# Substitutions in a minibinder against ribosomal protein uS8

The starting design was an 83-residue minibinder that lay with its second and third helices against small ribosomal subunit protein uS8 from a candidate division WOR-3 bacterium. All structures and binding effects described here were computed, not measured.

Target sequence: MDAFADFLTRIRNGFRIRQREVSAPYARMKYELARVLLEEGFISNFQVEGEGHHKRIIISLKYDEDGASVIRGIEMISRQSRRLHVGVDQIPKVIGGLGVAVLTTSRGVMTDRDARRKRVGGEPICKVW

Starting design: MLPSFEELYRRLEALPTSETFASAEEIQEDLRGNQALIDDIRATIRRLRREGEDPAEFEELYERFRELNRSFVRRALAYEESQ

Folding the sequences together gives this model.
Amino acid sequence: MDAFADFLTRIRNGFRIRQREVSAPYARMKYELARVLLEEGFISNFQVEGEGHHKRIIISLKYDEDGASVIRGIEMISRQSRRLHVGVDQIPKVIGGLGVAVLTTSRGVMTDRDARRKRVGGEPICKVW
Amino acid sequence: MLPSFEELYRRLEALPTSETFASAEEIQEDLRGNQALIDDIRATIRRLRREGEDPAEFEELYERFRELNRSFVRRALAYEESQ
């Protein structure tokens, strides 16, 4: 099982049952996603705990006054072998509201809006809305 | 209950911009304030869109906030790594 896909599933399952937090074993890509989610206001906080192989990332999930999750959805972007890397003009748009696509780029992990502003392409990895 | 544009703009201008932090508690307090502001801006944009109204001035405010919040988060993470 893809560890990144499992992380997104943990986040999604967490907000579906209204958990305060979700945790997963640490990985750099999970840290970078958590940073982007915090920067964009989709989560209230994240922390890294532990050391070495026991290191974990902990995401504090965010809910509005009505109890609905701030993250309405979070999904892997389907991989197609010939579309692993996209140029600036091919960056997918997340339709509806304030959603974002998250990409890995040569200049780091960032949103579709940031990638367009910096005029860099990259590999889309997930969408959040 | 949703705040006016002028109220949100004033709150944005009052956000802390210090390059350094005195403590982790200061970071958490500032984080809560930043989160409350982006929540109100997002909620306002979503309501206006749902009602068919033009959210453009709030969307510009949201983008300005995103820039400031990204800077804040990166500085906060750098502080925690230095401790």

Binder helix 2 ran from target Asn45, past Gly41 and Lys62, to the loop carrying Gly97 and Leu98. Helix 3 crossed the target helix bearing Leu38, Glu39 and Glu40 and faced a charged patch formed by target Arg113, Asp114 and Arg117. Each design below carried one substitution in the binder and was compared with the template, meaning the best design up to that point.

## Design 1: p.Glu67Lys

Applied to the starting design, p.Glu67Lys was predicted to be highly detrimental to binding. Glu67, on helix 3, had formed a salt bridge with target Arg117 while lying near target Asp114. The variant could not be placed reliably on the target. Charge reversal probably turned the attraction to Arg117 into repulsion.

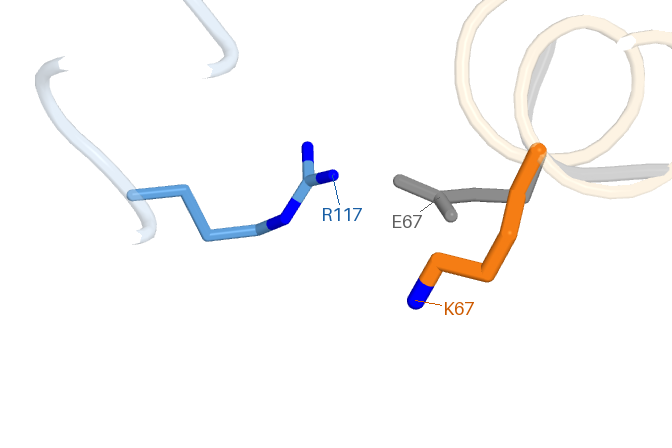
The p.Glu67Lys variant overlaid on the template pose, with the old side chain in gray, the new one in orange and target Arg117 in blue. Dashes in these pictures mark polar contacts in a single prediction; the text follows the consensus of the predictions, so the two can differ.

## Design 2: p.Arg66Lys

Introducing p.Arg66Lys gave much looser predicted binding. Arg66, on helix 3, had rested against target Glu40 and formed a salt bridge with it. Lysine found no stable partner, and the binder adopted another pose. Since the charge was preserved, the position appeared to need the reach or hydrogen-bonding geometry of arginine.

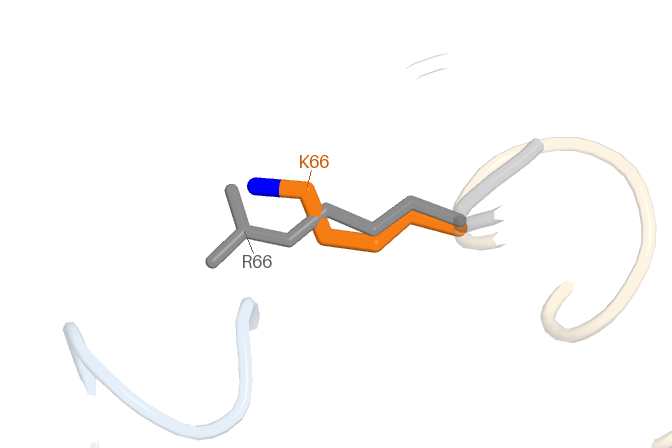
The p.Arg66Lys site, with the template binder overlaid on the new pose.

## Design 3: p.Glu81Met

Computed affinity fell sharply with p.Glu81Met. Glu81, near the end of helix 3, had only grazed target Tyr31, yet the methionine variant had no dependable binding mode. So marginal a contact did not explain the loss.

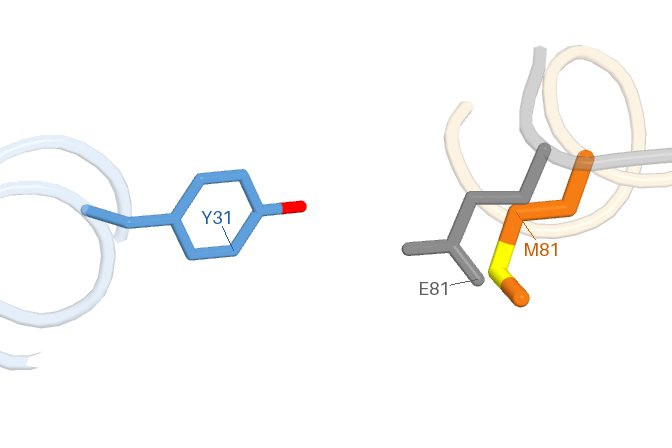
The p.Glu81Met variant overlaid on the template pose, beside target Tyr31.

## Design 4: p.Glu63Ala

Against the target, the p.Glu63Ala form was predicted to perform far worse than the template. Glu63, on helix 3, had formed a salt bridge with target Arg113. Alanine made no lasting contact and the pose changed, suggesting that this charge pair helped to position the helix.

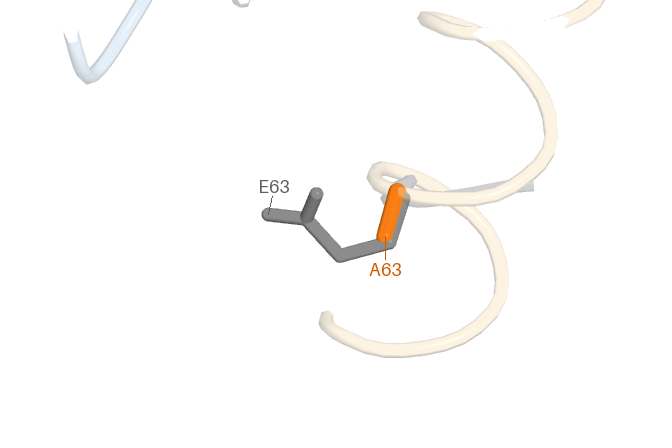
The p.Glu63Ala site, with the template binder overlaid on the new pose.

## Design 5: p.Ile38Val

According to the prediction, the p.Ile38Val variant bound far more weakly than the template. Ile38, on helix 2, had sat against target Gly41, whereas valine had no consistent contact and the binder docked differently. Because glycine has no side chain to bridge the gap, the extra carbon of isoleucine may have been needed to reach this loop.

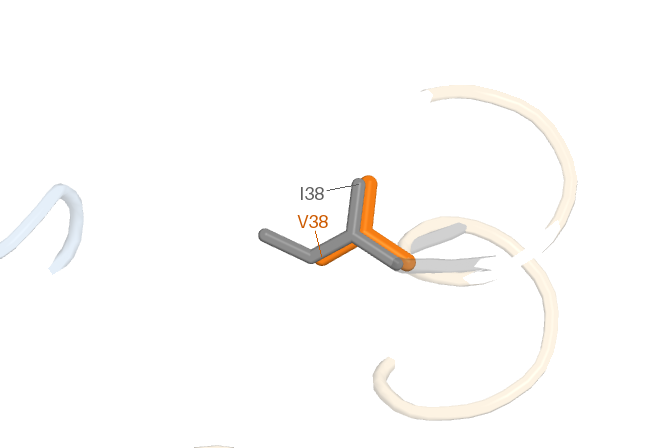
The p.Ile38Val site, with the template binder overlaid on the new pose.

## Design 6: p.Arg70Tyr

In this binder, p.Arg70Tyr was predicted to be strongly detrimental to binding. Arg70, on helix 3, had lain against target Glu39 and formed salt bridges with target Glu40 and Asp114. Tyrosine kept only the packing, and its lack of charge probably suited this acidic patch poorly. Elsewhere, binder Arg66 gained a hydrogen bond to target Thr111 but no longer packed against Glu40, and binder Arg49 lost its packing with target Gly97.

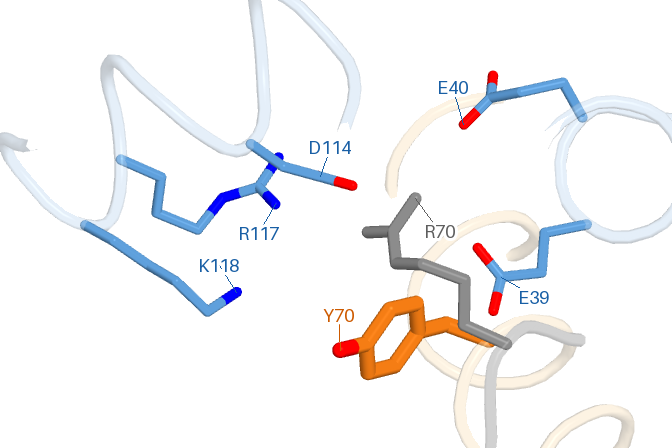
The p.Arg70Tyr site with target Glu39, Glu40, Asp114, Arg117 and Lys118.

## Design 7: p.Gln35Leu

Introducing p.Gln35Leu gave tighter predicted binding. Gln35, on helix 2, had hydrogen-bonded to target Lys62. Leucine settled against target Gly41 and Ser44 while holding Lys62 through a backbone hydrogen bond, so the gain plausibly came from added packing. Binder Arg46 also came to rest on target Leu98 and binder Arg66 hydrogen-bonded to target Thr111, although binder Arg49 eased away from target Gly97. This design became the template.

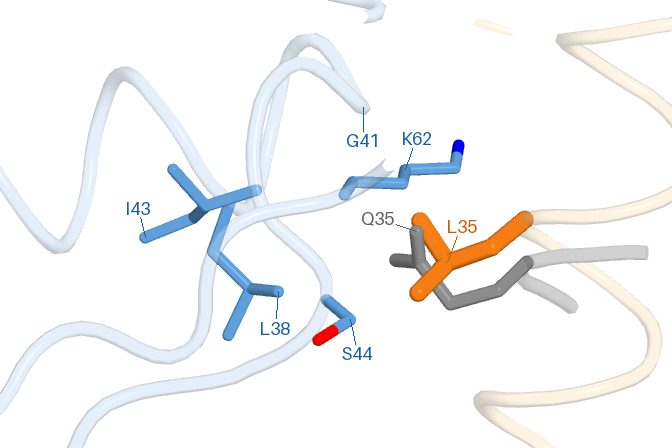
The p.Gln35Leu site with target Leu38, Gly41, Ile43, Ser44 and Lys62.

## Design 8: p.Asp39Gly

Computed affinity dropped steeply with p.Asp39Gly. Asp39, on helix 2, had formed a salt bridge with target Lys62, which glycine scarcely reached. Loss of that pairing was the likely cause, and the flexibility of glycine may also have weakened the helix.

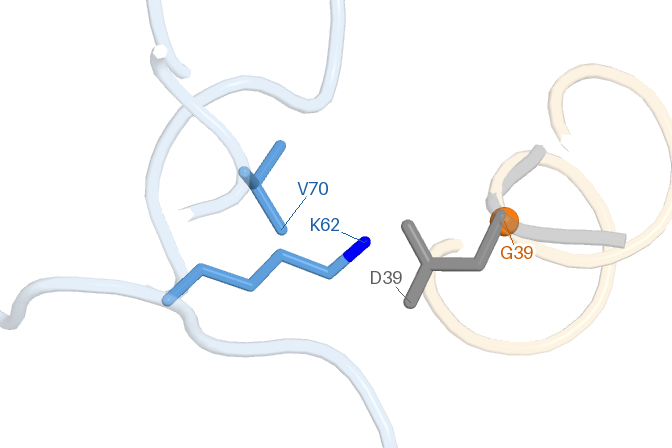
The p.Asp39Gly site with target Lys62 and Val70.

## Design 9: p.Glu81Ala

The p.Glu81Ala form was predicted to perform on a par with the template and was not retained. Alanine gave up the faint contact with target Tyr31 at no evident cost. Glutamate was therefore dispensable in this template, and the earlier result with methionine remained unexplained.

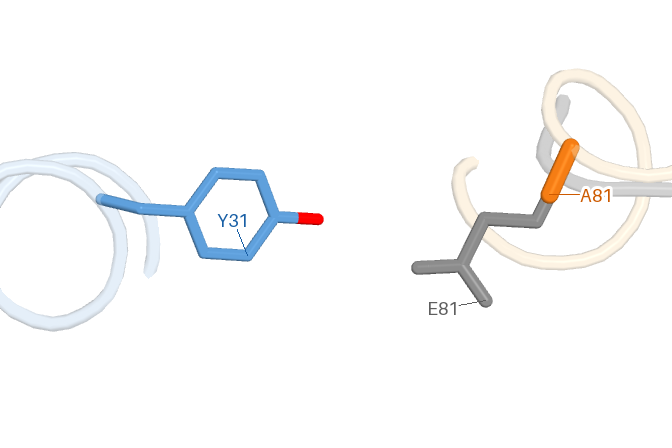
The p.Glu81Ala site with target Tyr31.

## Design 10: p.Arg70Lys

According to the prediction, the p.Arg70Lys variant bound better than the template. Like arginine, lysine lay against target Glu39 and formed a salt bridge with target Asp114. It also packed against Asp114 and no longer brought a positive charge close to target Arg117. The shorter side chain thus appeared to preserve the attraction while easing a repulsion. This design, p.Gln35Leu + p.Arg70Lys, became the template.

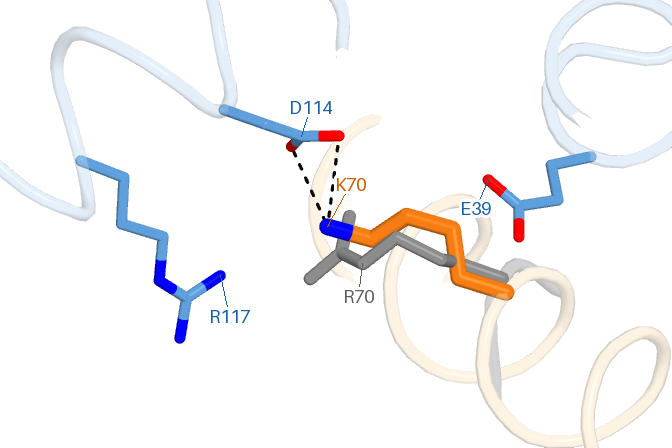
The p.Arg70Lys site with target Glu39, Asp114 and Arg117.

## Design 11: p.Arg49Trp

Applied to the new template, p.Arg49Trp was predicted to be neutral for binding. Arg49, on helix 2, had only brushed target Gly97 and Leu98. Tryptophan lay against them, and binder Arg46 was no longer close to the like charge of target Arg72. These apparently favorable changes brought no net benefit, and the substitution was not kept.

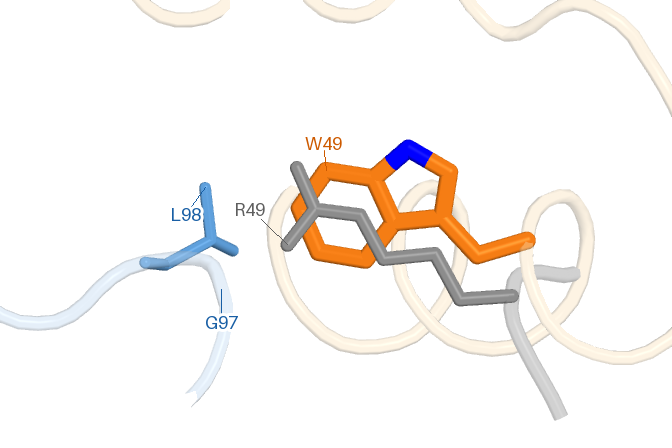
The p.Arg49Trp site with target Gly97 and Leu98.

## Design 12: p.Glu29Arg

Introducing p.Glu29Arg left predicted binding steady, and the template was unchanged. Neither side chain engaged the target consistently from this helix 2 position, which probably explained why the charge reversal was tolerated.

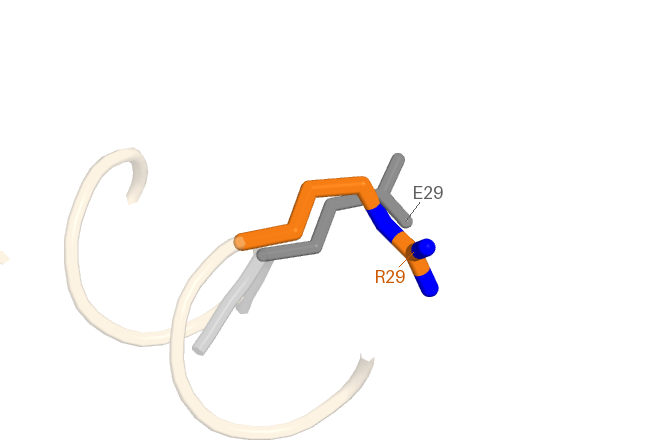
The old and new side chains of p.Glu29Arg.

## Design 13: p.Tyr62His

Computed affinity stayed about level with p.Tyr62His, which was not carried forward. Tyr62, on helix 3, had leaned on target Leu98, while the smaller histidine only skimmed target Leu98 and Arg113. Binder Ile38 also lost its packing with target Gly41. Neither contact seemed essential here, so lost Gly41 packing alone may not have accounted for the effect of p.Ile38Val.

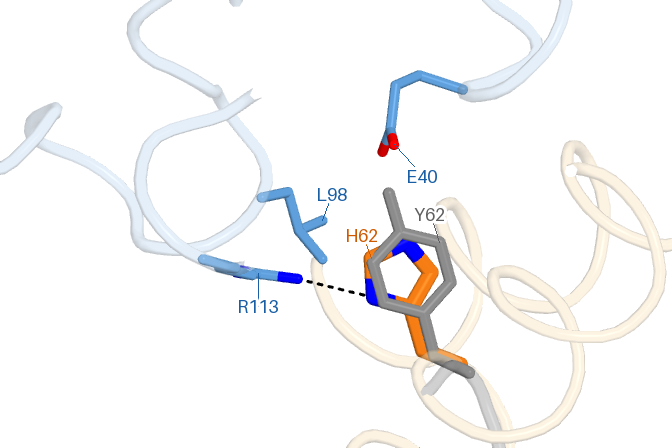
The p.Tyr62His site with target Glu40, Leu98 and Arg113.

## Design 14: p.Leu35Asn

Against the target, the p.Leu35Asn form was predicted to perform much like the template, and leucine was retained. Leucine had packed against target Ser44 and made a backbone hydrogen bond to target Lys62. Asparagine packed against both and hydrogen-bonded to Lys62 and the Ser44 backbone. Leucine and asparagine are similarly shaped and shorter than glutamine, so fit against Ser44 may have mattered more than hydrophobicity.

Neighboring contacts were also exchanged. Binder Asp39 and Arg42 gained packing with target Lys62 and Val70, respectively, and binder Arg46 left target Leu98 and hydrogen-bonded to the Val70 backbone. Binder Gln28 lost its hydrogen bond to target Asn45, and binder Leu31 its packing with target Leu38.

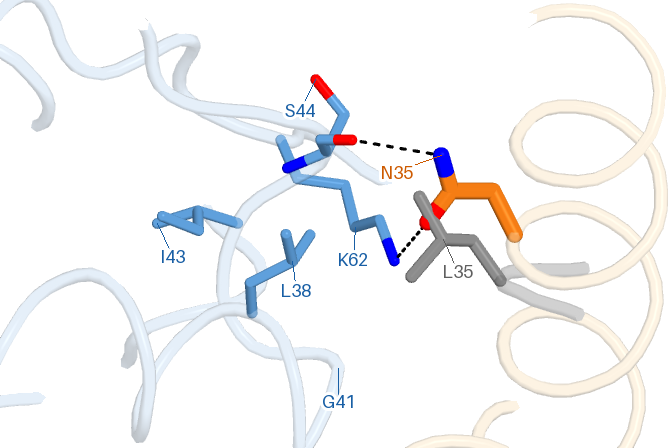
The p.Leu35Asn site with target Leu38, Gly41, Ile43, Ser44 and Lys62.

## Design 15: p.Glu63Ala

Applied to this template, p.Glu63Ala was predicted to be highly detrimental to binding, as it had been in the starting design. The salt bridge with target Arg113 was reduced to a glancing contact. Binder Leu35 picked up packing with target Gly41, but this evidently did not compensate.

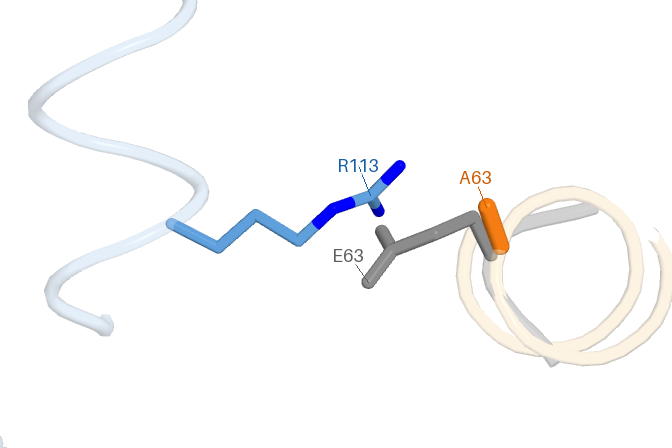
The p.Glu63Ala site with target Arg113.

## Design 16: p.Ile45Val

Introducing p.Ile45Val gave looser predicted binding. Valine still met target Leu98 from helix 2, as isoleucine had. However, packing was lost between binder Ile38 and target Gly41 and between binder Arg46 and Leu98, while binder Tyr62 gained a hydrogen bond to target Glu40. The smaller side chain may have seated helix 2 less snugly.

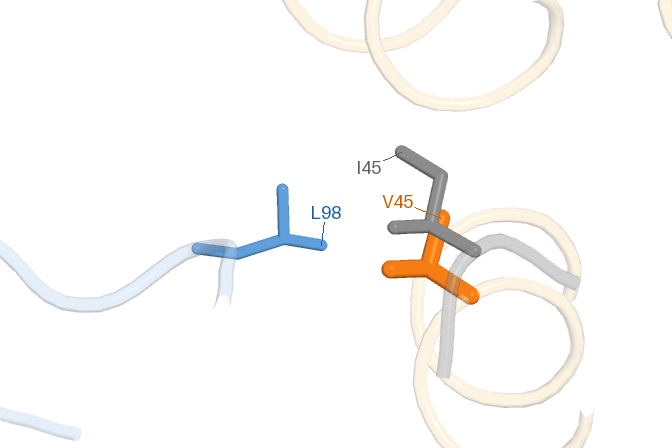
The p.Ile45Val site with target Leu98.

## Design 17: p.Asp39Ser

Computed affinity was greatly reduced by p.Asp39Ser. Serine, though polar, lacked the charge with which aspartate had paired with target Lys62, and no reliable pose emerged. Together with the glycine result, this pointed to a need for the carboxylate.

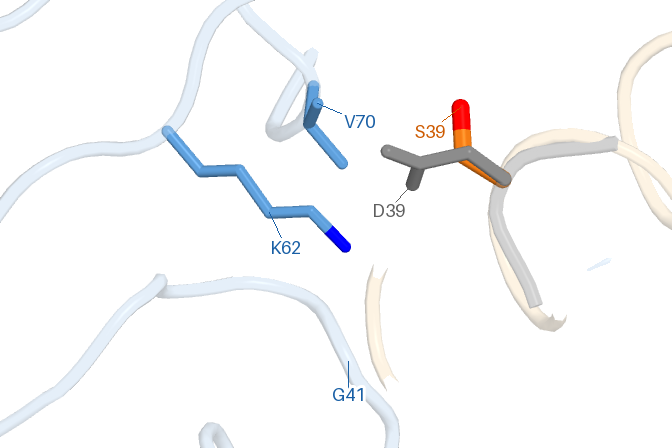
The p.Asp39Ser variant overlaid on the template pose, with target Gly41, Lys62 and Val70.

## Design 18: p.Arg66Pro

The p.Arg66Pro form was predicted to perform far worse than the template. Arg66 had formed salt bridges with target Glu40 and Asp114, hydrogen-bonded to Thr111, and lain against Glu40 and Arg113. The placement of the variant was uncertain. Proline could supply none of those polar interactions and, lacking a backbone amide hydrogen, probably also distorted helix 3.

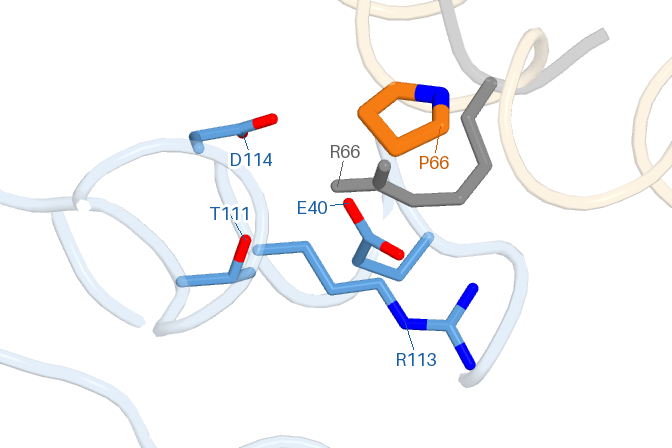
The p.Arg66Pro variant overlaid on the template pose, with target Glu40, Thr111, Arg113 and Asp114.

## Design 19: p.Lys70Ile

According to the prediction, the p.Lys70Ile variant bound far worse than the template. The packing against target Glu39 and Asp114 was lost, along with the salt bridge to Asp114. The binder shifted to a pose in which isoleucine met target Val70 instead. As with tyrosine, an uncharged side chain seemed a poor match for the acidic patch.

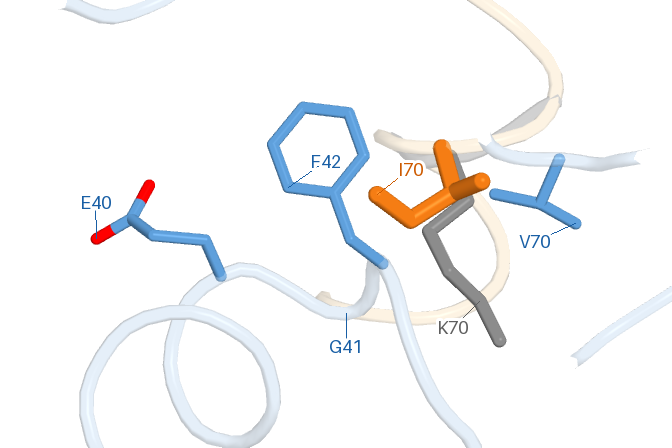
The p.Lys70Ile site with target Glu40, Gly41, Phe42 and Val70, with the template binder overlaid on the new pose.

## Final design: p.Gln35Leu + p.Arg70Lys

The best design overall carried p.Gln35Leu + p.Arg70Lys. It was predicted to bind far better than the starting design, and its interface was modelled with confidence.

Final sequence: MLPSFEELYRRLEALPTSETFASAEEIQEDLRGNLALIDDIRATIRRLRREGEDPAEFEELYERFRELNKSFVRRALAYEESQ

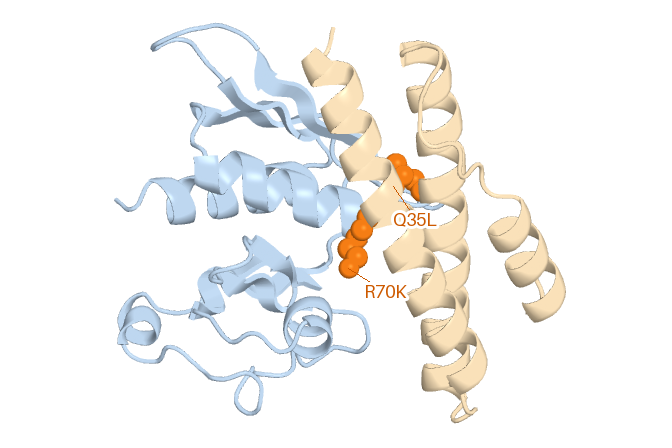
The final complex, with the target in pale blue, the binder in pale orange and the side chains of p.Gln35Leu + p.Arg70Lys as orange spheres.

## What the predictions favored against uS8

Above all, the predictions favored matched charges. Binder positions 39, 63 and 67 called for acidic side chains opposite target Lys62, Arg113 and Arg117, respectively. Binder positions 66 and 70 called for basic side chains facing the patch of target Glu39, Glu40 and Asp114. Arginine and lysine were not interchangeable: arginine was preferred at 66, and lysine at 70, close to target Arg117.

On helix 2, the predictions favored leucine or asparagine at position 35, against target Ser44, and isoleucine over valine at positions 38 and 45, facing target Gly41 and Leu98. The substitutions tried at binder positions 29, 49 and 62 made little difference, and position 81 accepted alanine although methionine fared badly in the starting design. The main changes to avoid were removing or reversing the paired charges, shortening the interface isoleucines, and placing proline at position 66 in helix 3.